Engineer: The target is a muconolactone isomerase domain-containing protein from Geotalea uraniireducens: MKAPGGEMLFLIIEKAIGQIPKEALEASGRCADYFAALKEKGKLKGNYHFAGIAGGAYILDVESNDELGETIIKSPFYKYTSRDIFPLMDERRLIEAEKIAAMN

The starting binder is a nanobody, numbered sequentially along its chain: QVQLVESGGGLVQPGGSLRLSCVDSRSISNAVPMNWYRQAPGKERELVAALLLRNITVYADSVKGRFTISRDNAKNTVYLQMRDLKPEDTAVYYCNLKRSSKEENGPWGQGTQVTVSS

Backbone model:
Amino acid sequence: MKAPGGEMLFLIIEKAIGQIPKEALEASGRCADYFAALKEKGKLKGNYHFAGIAGGAYILDVESNDELGETIIKSPFYKYTSRDIFPLMDERRLIEAEKIAAMN
Amino acid sequence: QVQLVESGGGLVQPGGSLRLSCVDSRSISNAVPMNWYRQAPGKERELVAALLLRNITVYADSVKGRFTISRDNAKNTVYLQMRDLKPEDTAVYYCNLKRSSKEENGPWGQGTQVTVSS
């Protein structure tokens, strides 16, 4: 069920866990296909690699915490990475909230 | 059409160093994973190093600690820095692209010869 007034956006920052085995090469390819499918569904709003170091960040647009969790866990590269997850707030809504707070 | 150009090979003494370069002449994508393979005479081509999604690196056991794969996105170039070279590293070295799980390794370039001999 979609929340009134918008979508739920999350920033995921992920990095490799320890030494990655050669067998991960195939999973890396499947992960690229998985992210392409998420983009086609409108669920992937950004996908970035860190410049010059291992790791990356991506932005998911999902309808619930359950969808967020399932989407992350289903990644073929999930078992090779750790991640931090940050909920995102639209800048326009932040500005409006600040205006209201200043009136108090 | 993608065209990969390997360079940087040569003749080196055991214990020496070389840096191989792989350039995509078409500059189509800076985010595509690039892998290094090698093939010695009479042997099958084997994976040496891979730069995977999220710039995660993978190495063959025989080269771990001696070889480093890296990328310079501004130059659309992937490097293989080889240190402490051994006669067993003698081979033609190739780079290749992998764009999806269903795609065969892309076209092979001419490769660059590395010879380690005293």

What does the site look like?

Analyst: It combines a helical stretch of the target, including L25, S28 and F35, with strands carrying E14 and H49 and loops carrying I20 and F77. Every structure and binding change here is a computer prediction, with nothing measured. The best design at any point is the parent sequence for the next trial.

Engineer: The first trial is L52N in CDR2. The starting binder has no reliable pose, so the leucine's contacts are unknown. Tell me whether the mutation leaves predicted binding better or worse.

Analyst: Worse. The variant has no reliable pose either, so contacts cannot explain the difference. Leucine stays.

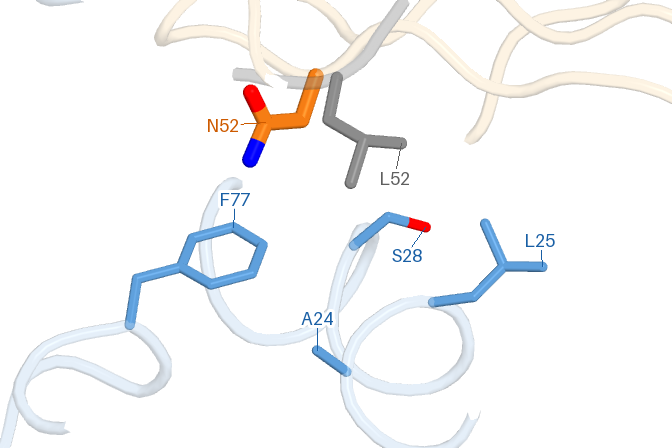
L52N near target A24, L25, S28 and F77, with the old side chain gray, the new one orange and target residues blue. Here and below, any dashes link polar atoms that lie close in one sampled model; the text counts only contacts that most of the models share.

Engineer: Next door is L53F, again with no known contacts for the leucine. Is the binder predicted to be weaker or stronger?

Analyst: Stronger, and a defined pose emerges. Binder F53 makes a backbone hydrogen bond to target S28 and rests against S28, C31, F35, H49 and F77. The ring probably fills this aromatic-rich pocket better than leucine. L53F joins the parent sequence.

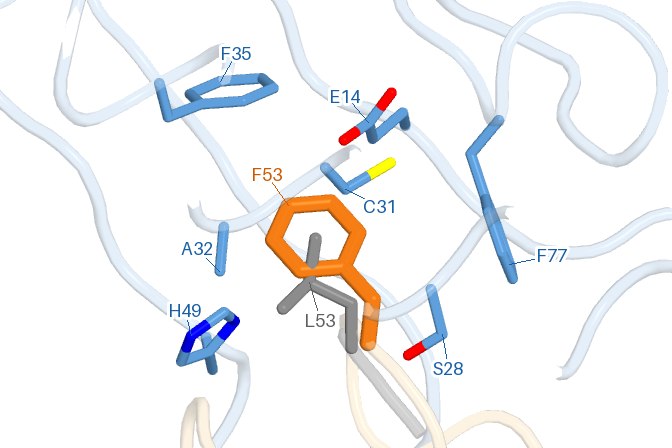
L53F with target S28, C31, F35, H49 and F77.

Engineer: Binder N55, also in CDR2, only grazes target H49, F50, I53 and A54. What does N55Y do to the computed strength of the complex?

Analyst: It weakens it, and the pose becomes uncertain. There may be too little room for a large ring, so the mutation is dropped.

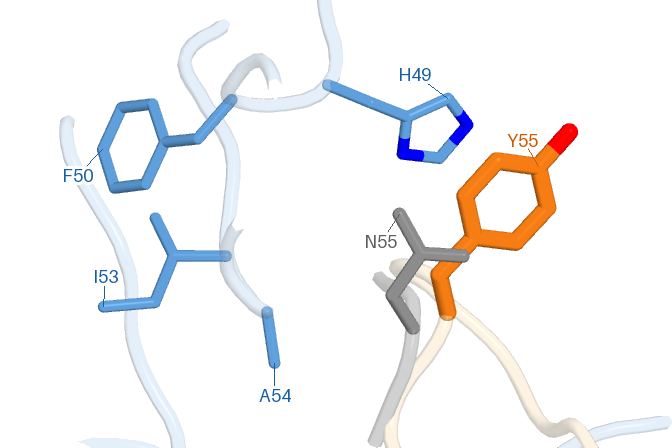
N55Y beside target H49, F50, I53 and A54.

Engineer: Pair N55Y with S100W in CDR3, where the serine brushes target L25 and E26. Would that likely compromise the modelled hold?

Analyst: Yes, severely, with no dependable pose. The pair fares worse than N55Y alone, suggesting that tryptophan adds a penalty, though it is never tried separately.

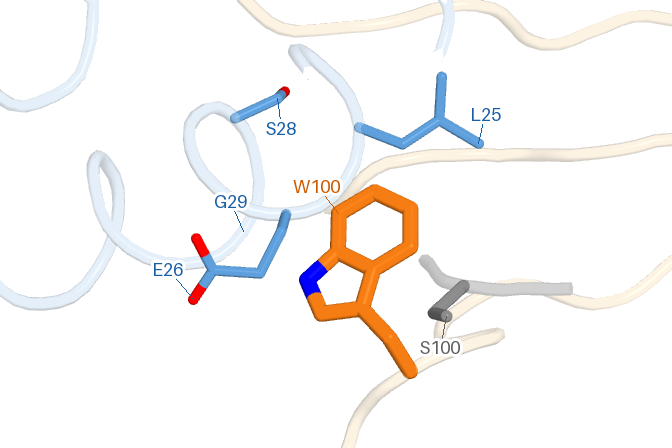
S100W near target L25, E26, S28 and G29.

Engineer: Binder R54, in CDR2, forms a salt bridge with target E14 and hydrogen bonds to N47, H49 and the Y48 backbone. It also lies against target H49, G55 and G56, sharing a backbone hydrogen bond with G55. Is the R54M variant a stronger binder in the model?

Analyst: No, it is far weaker and has no settled pose. Methionine is long and flexible, but lacks the charge and hydrogen-bond donors that probably anchor arginine to these strands.

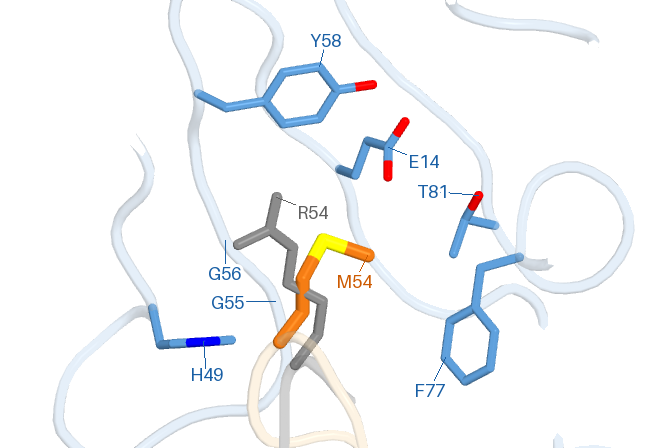
R54M with target E14, H49, G55 and G56.

Engineer: Now P33F in CDR1 with R99I in CDR3. The proline skims target S28, and the arginine skims target L25 and E26. Tell me whether predicted binding ends up better or worse than the parent sequence's.

Analyst: Neither; it looks about equal. Binder F33 still only skims S28, I99 has no lasting contact, and binder V32 gains packing against target A32. The added hydrophobic groups apparently find little to cover. Neither is kept.

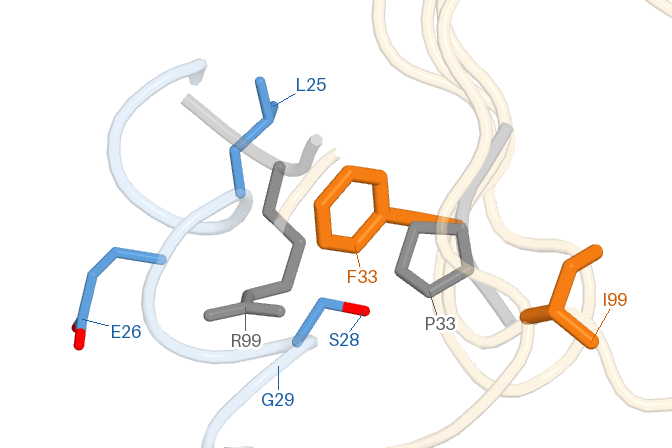
P33F and R99I near target L25, E26, S28 and G29.

Engineer: R54H replaces the arginine bonded to target E14 and the nearby strand, while S101F replaces a CDR3 serine with no consistent contact. Weaker or stronger, by prediction?

Analyst: Much weaker, with no clear pose. Histidine is shorter and mostly neutral, so losing the arginine network is a plausible cause, but S101F may contribute.

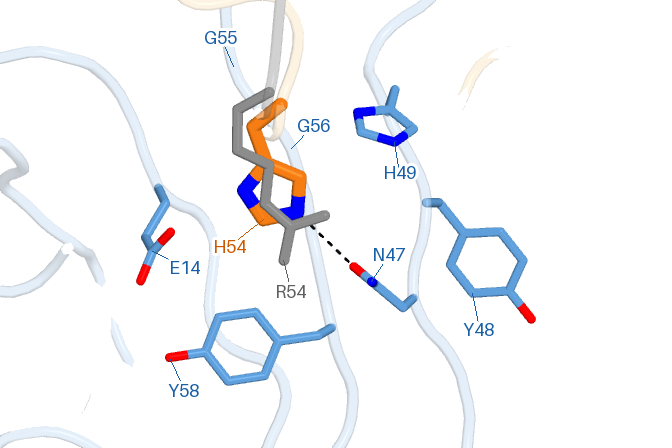
R54H with target E14, N47, Y48 and H49.

Engineer: N55G removes the side chain that grazes target H49, F50, I53 and A54. What does that do to the modelled complex?

Analyst: Nothing notable. The glycine just brushes target A54, and binder R54 adds packing against target E14. Asparagine's side chain seems dispensable, even though tyrosine is poorly tolerated. The parent sequence is unchanged.

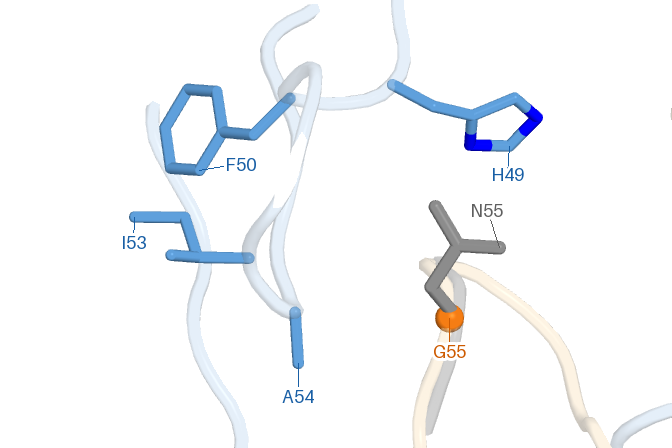
N55G beside target H49, F50, I53 and A54.

Engineer: R54G removes the side chain that reaches target E14, N47, Y48 and H49. Would it likely compromise the predicted hold?

Analyst: Yes, badly, and no trustworthy pose remains. Glycine could still make the backbone bond to target G55, so, as with methionine, the missing guanidinium group is the likely problem.

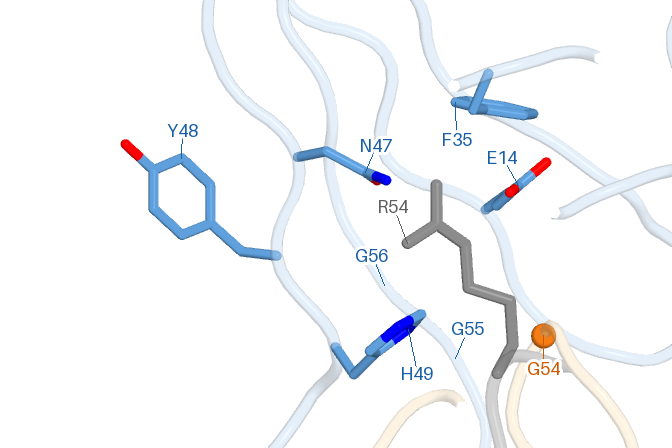
R54G laid onto the earlier design's pose, with target E14, N47, Y48 and H49.

Engineer: Take N35W in CDR1 with G106P in CDR3. The asparagine lightly touches target L25, and the glycine has no persistent contact. Is this variant expected to bind more strongly?

Analyst: Yes, far more strongly. Binder W35 packs against target L25, while P106 still has no steady partner. Binder P33 now presses on target L25 and S28, and binder K98 on target G29. The indole may cover the leucine while proline stiffens CDR3, but their shares cannot be separated. Both enter the parent sequence.

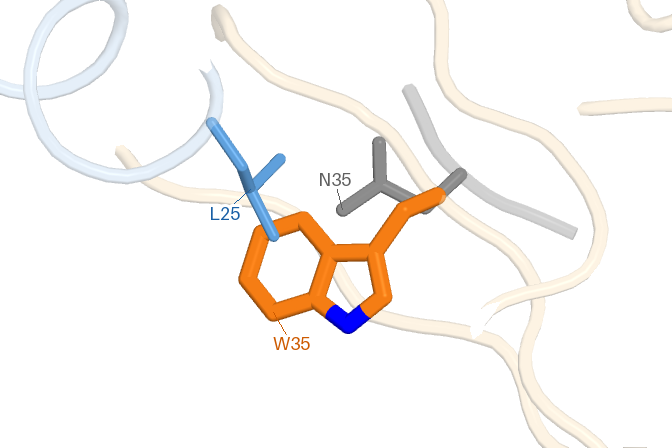
N35W beside target L25.

Engineer: Binder K98, in CDR3, now lies against target G29. Tell me whether K98L makes computed binding better or worse.

Analyst: Much worse. Leucine still lies against G29, so the contacts don't explain the loss. Lysine's charge or reach might matter, and it stays.

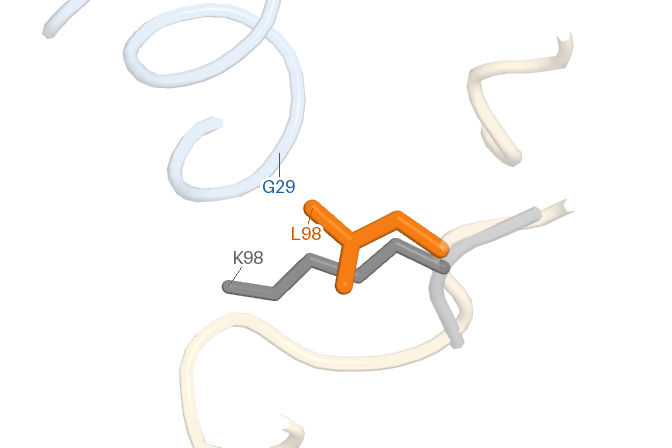
K98L beside target G29.

Engineer: Binder I56, in CDR2, nestles against target A16, I20 and F77. Is the binder with I56Y predicted to be weaker or stronger?

Analyst: Far weaker. Tyrosine hydrogen-bonds to target E14 and contacts K15, A16, A54, G55, F77 and T81, and a few contacts appear elsewhere. But binder F53 loses target H49 and F77, and binder R54 loses its hydrogen bond to H49. The bulky ring probably displaces neighbours that matter more than its own additions.

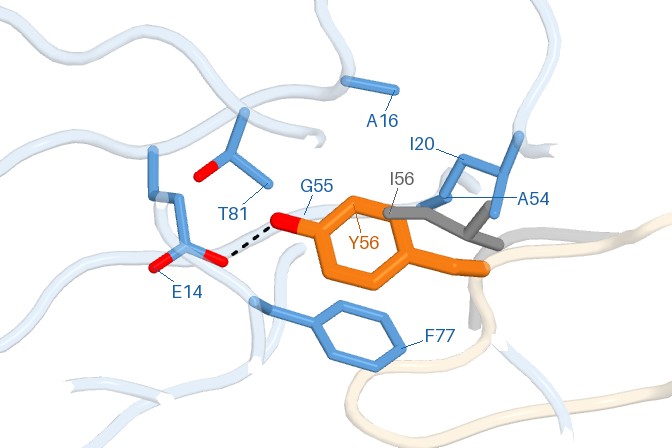
I56Y with target E14, A16, I20, F77 and T81.

Engineer: Consider W35Y with F53S. The tryptophan covers target L25; the phenylalanine sits among target C31, F35, H49 and F77, its backbone bonded to S28. What does the pair do to the predicted strength of the complex?

Analyst: It weakens it greatly, leaving no convincing pose. Serine probably leaves the pocket empty, and tyrosine offers less surface than tryptophan, but neither can be blamed alone.

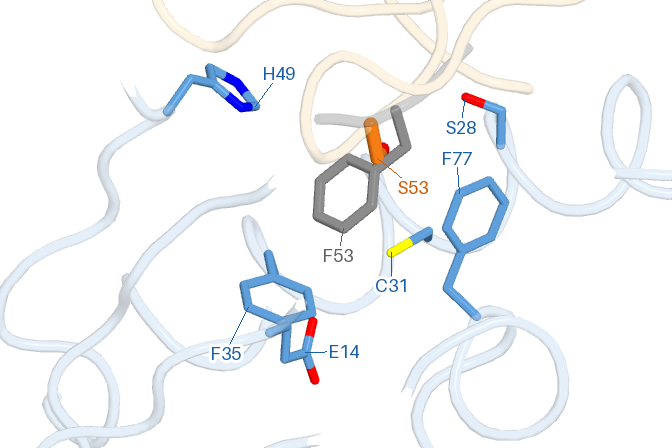
F53S with target S28, C31, F35, H49 and F77.

Engineer: Binder P33 rests on target L25, S28 and G29. Would P33L likely compromise the modelled hold?

Analyst: Yes. Leucine keeps only L25. Binder V32 gains contacts with target S28, G29 and A32, but binder W35 leaves target L25, K98 leaves G29, and S101 loses a backbone hydrogen bond to target D33. Proline probably helps seat the loops in this parent sequence. The neutral P33F pair belongs to an earlier one, where proline hardly touched the target.

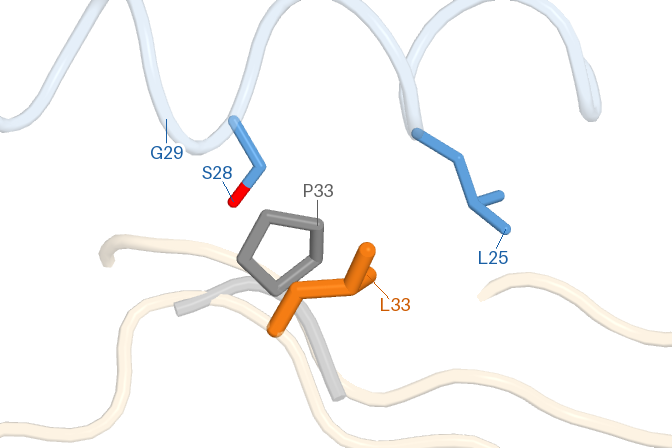
P33L with target L25, S28 and G29.

Engineer: Binder L52 now packs against target A24, L25, S28 and F77. Is the L52S variant a stronger binder by prediction?

Analyst: No, it is much weaker. Serine only grazes target I20, L25, S28 and F77. Binder L47 and A50 pick up target L25, but binder P33, W35 and K98 each lose a helix contact. Together with L52N, this suggests that the spot needs a sizeable nonpolar side chain.

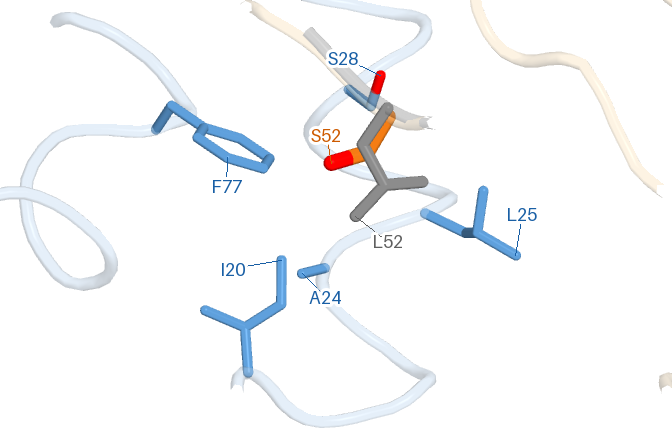
L52S with target I20, A24, L25, S28 and F77.

Engineer: P33R puts a charge where proline meets target L25, S28 and G29. Tell me whether predicted binding is better or worse.

Analyst: Far worse. Arginine merely brushes S28. Binder V32, L47 and F53 gain contacts, but binder K98 again loses target G29, and S101 its backbone bond to target D33. As with leucine, the loops seem to shift without the compact proline, and arginine also gives up L25.

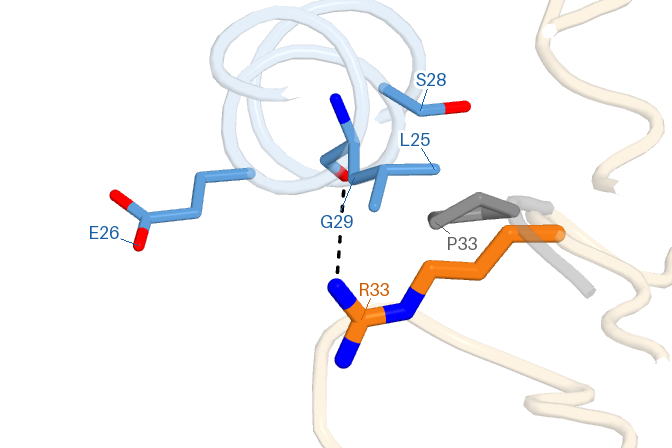
P33R with target L25, E26, S28 and G29.

Engineer: Now F53L with S101H. The phenylalanine contacts target C31, F35, H49 and F77 and bonds to S28; the serine makes backbone and side-chain hydrogen bonds to target D33. Weaker or stronger in the model?

Analyst: Weaker. Leucine keeps target S28, C31 and F77 but misses F35 and H49. Histidine keeps the backbone bond and packs against D33 without the other hydrogen bond, while binder K98 gains a salt bridge to D33. An underfilled pocket fits the earlier L53F result, though S101H may share the cost.

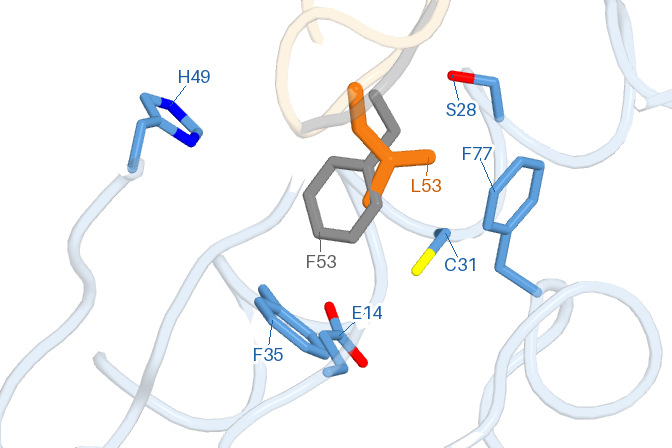
F53L with target S28, C31, F35, H49 and F77.

Engineer: Binder W35 lies on target L25. What does W35F do to the computed strength of the complex?

Analyst: It weakens it sharply. Phenylalanine still reaches L25, and binder S101 gains target R30, but binder P33 loses target L25 and K98 loses G29. The larger indole probably supports the surrounding fit in a way a single ring cannot.

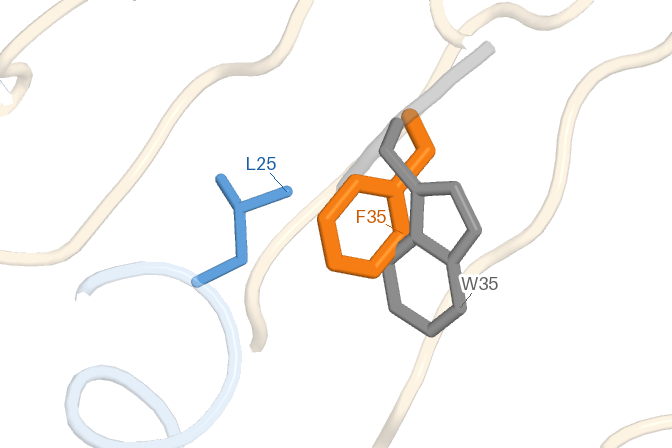
W35F beside target L25.

Engineer: Which design comes out best overall?

Analyst: The one carrying N35W, L53F and G106P: QVQLVESGGGLVQPGGSLRLSCVDSRSISNAVPMWWYRQAPGKERELVAALLFRNITVYADSVKGRFTISRDNAKNTVYLQMRDLKPEDTAVYYCNLKRSSKEENPPWGQGTQVTVSS

It is predicted to bind far better than the start, although its modelled interface is only moderately certain.

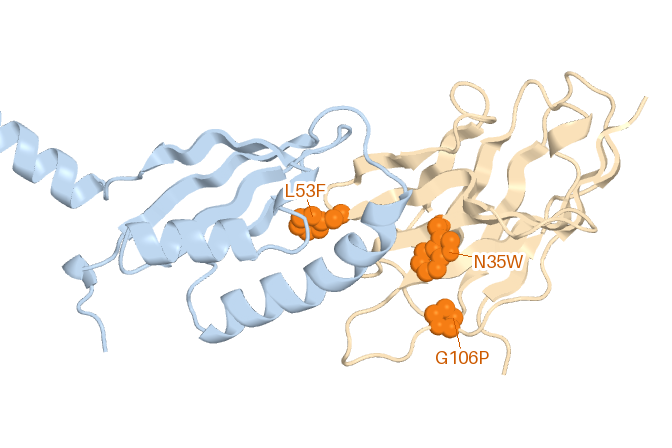
The final complex, with the target pale blue, the binder pale orange and side chains that differ from the start as orange spheres.

Engineer: So what does this target want from a binder?

Analyst: The predictions favor an interface centred on CDR2. That means arginine at binder position 54 for target E14 and the N47 to H49 strand, phenylalanine at 53 for the pocket lined by target C31, F35, H49 and F77, and aliphatic L52 and I56 against target F77 and the nonpolar residues around it.

Along the target helix, they favor the binder's compact P33 and broad W35 over target L25, and binder K98 by target G29. Binder S101 bonds to target D33 and P106 accompanies W35, but neither is tested alone.

They argue against replacing binder R54, putting small polar residues at 52 or tyrosine at 55 or 56, shrinking the rings at 35 or 53, and using leucine or arginine at 33 or leucine at 98. New contacts appear to be a poor trade when they unseat these anchors.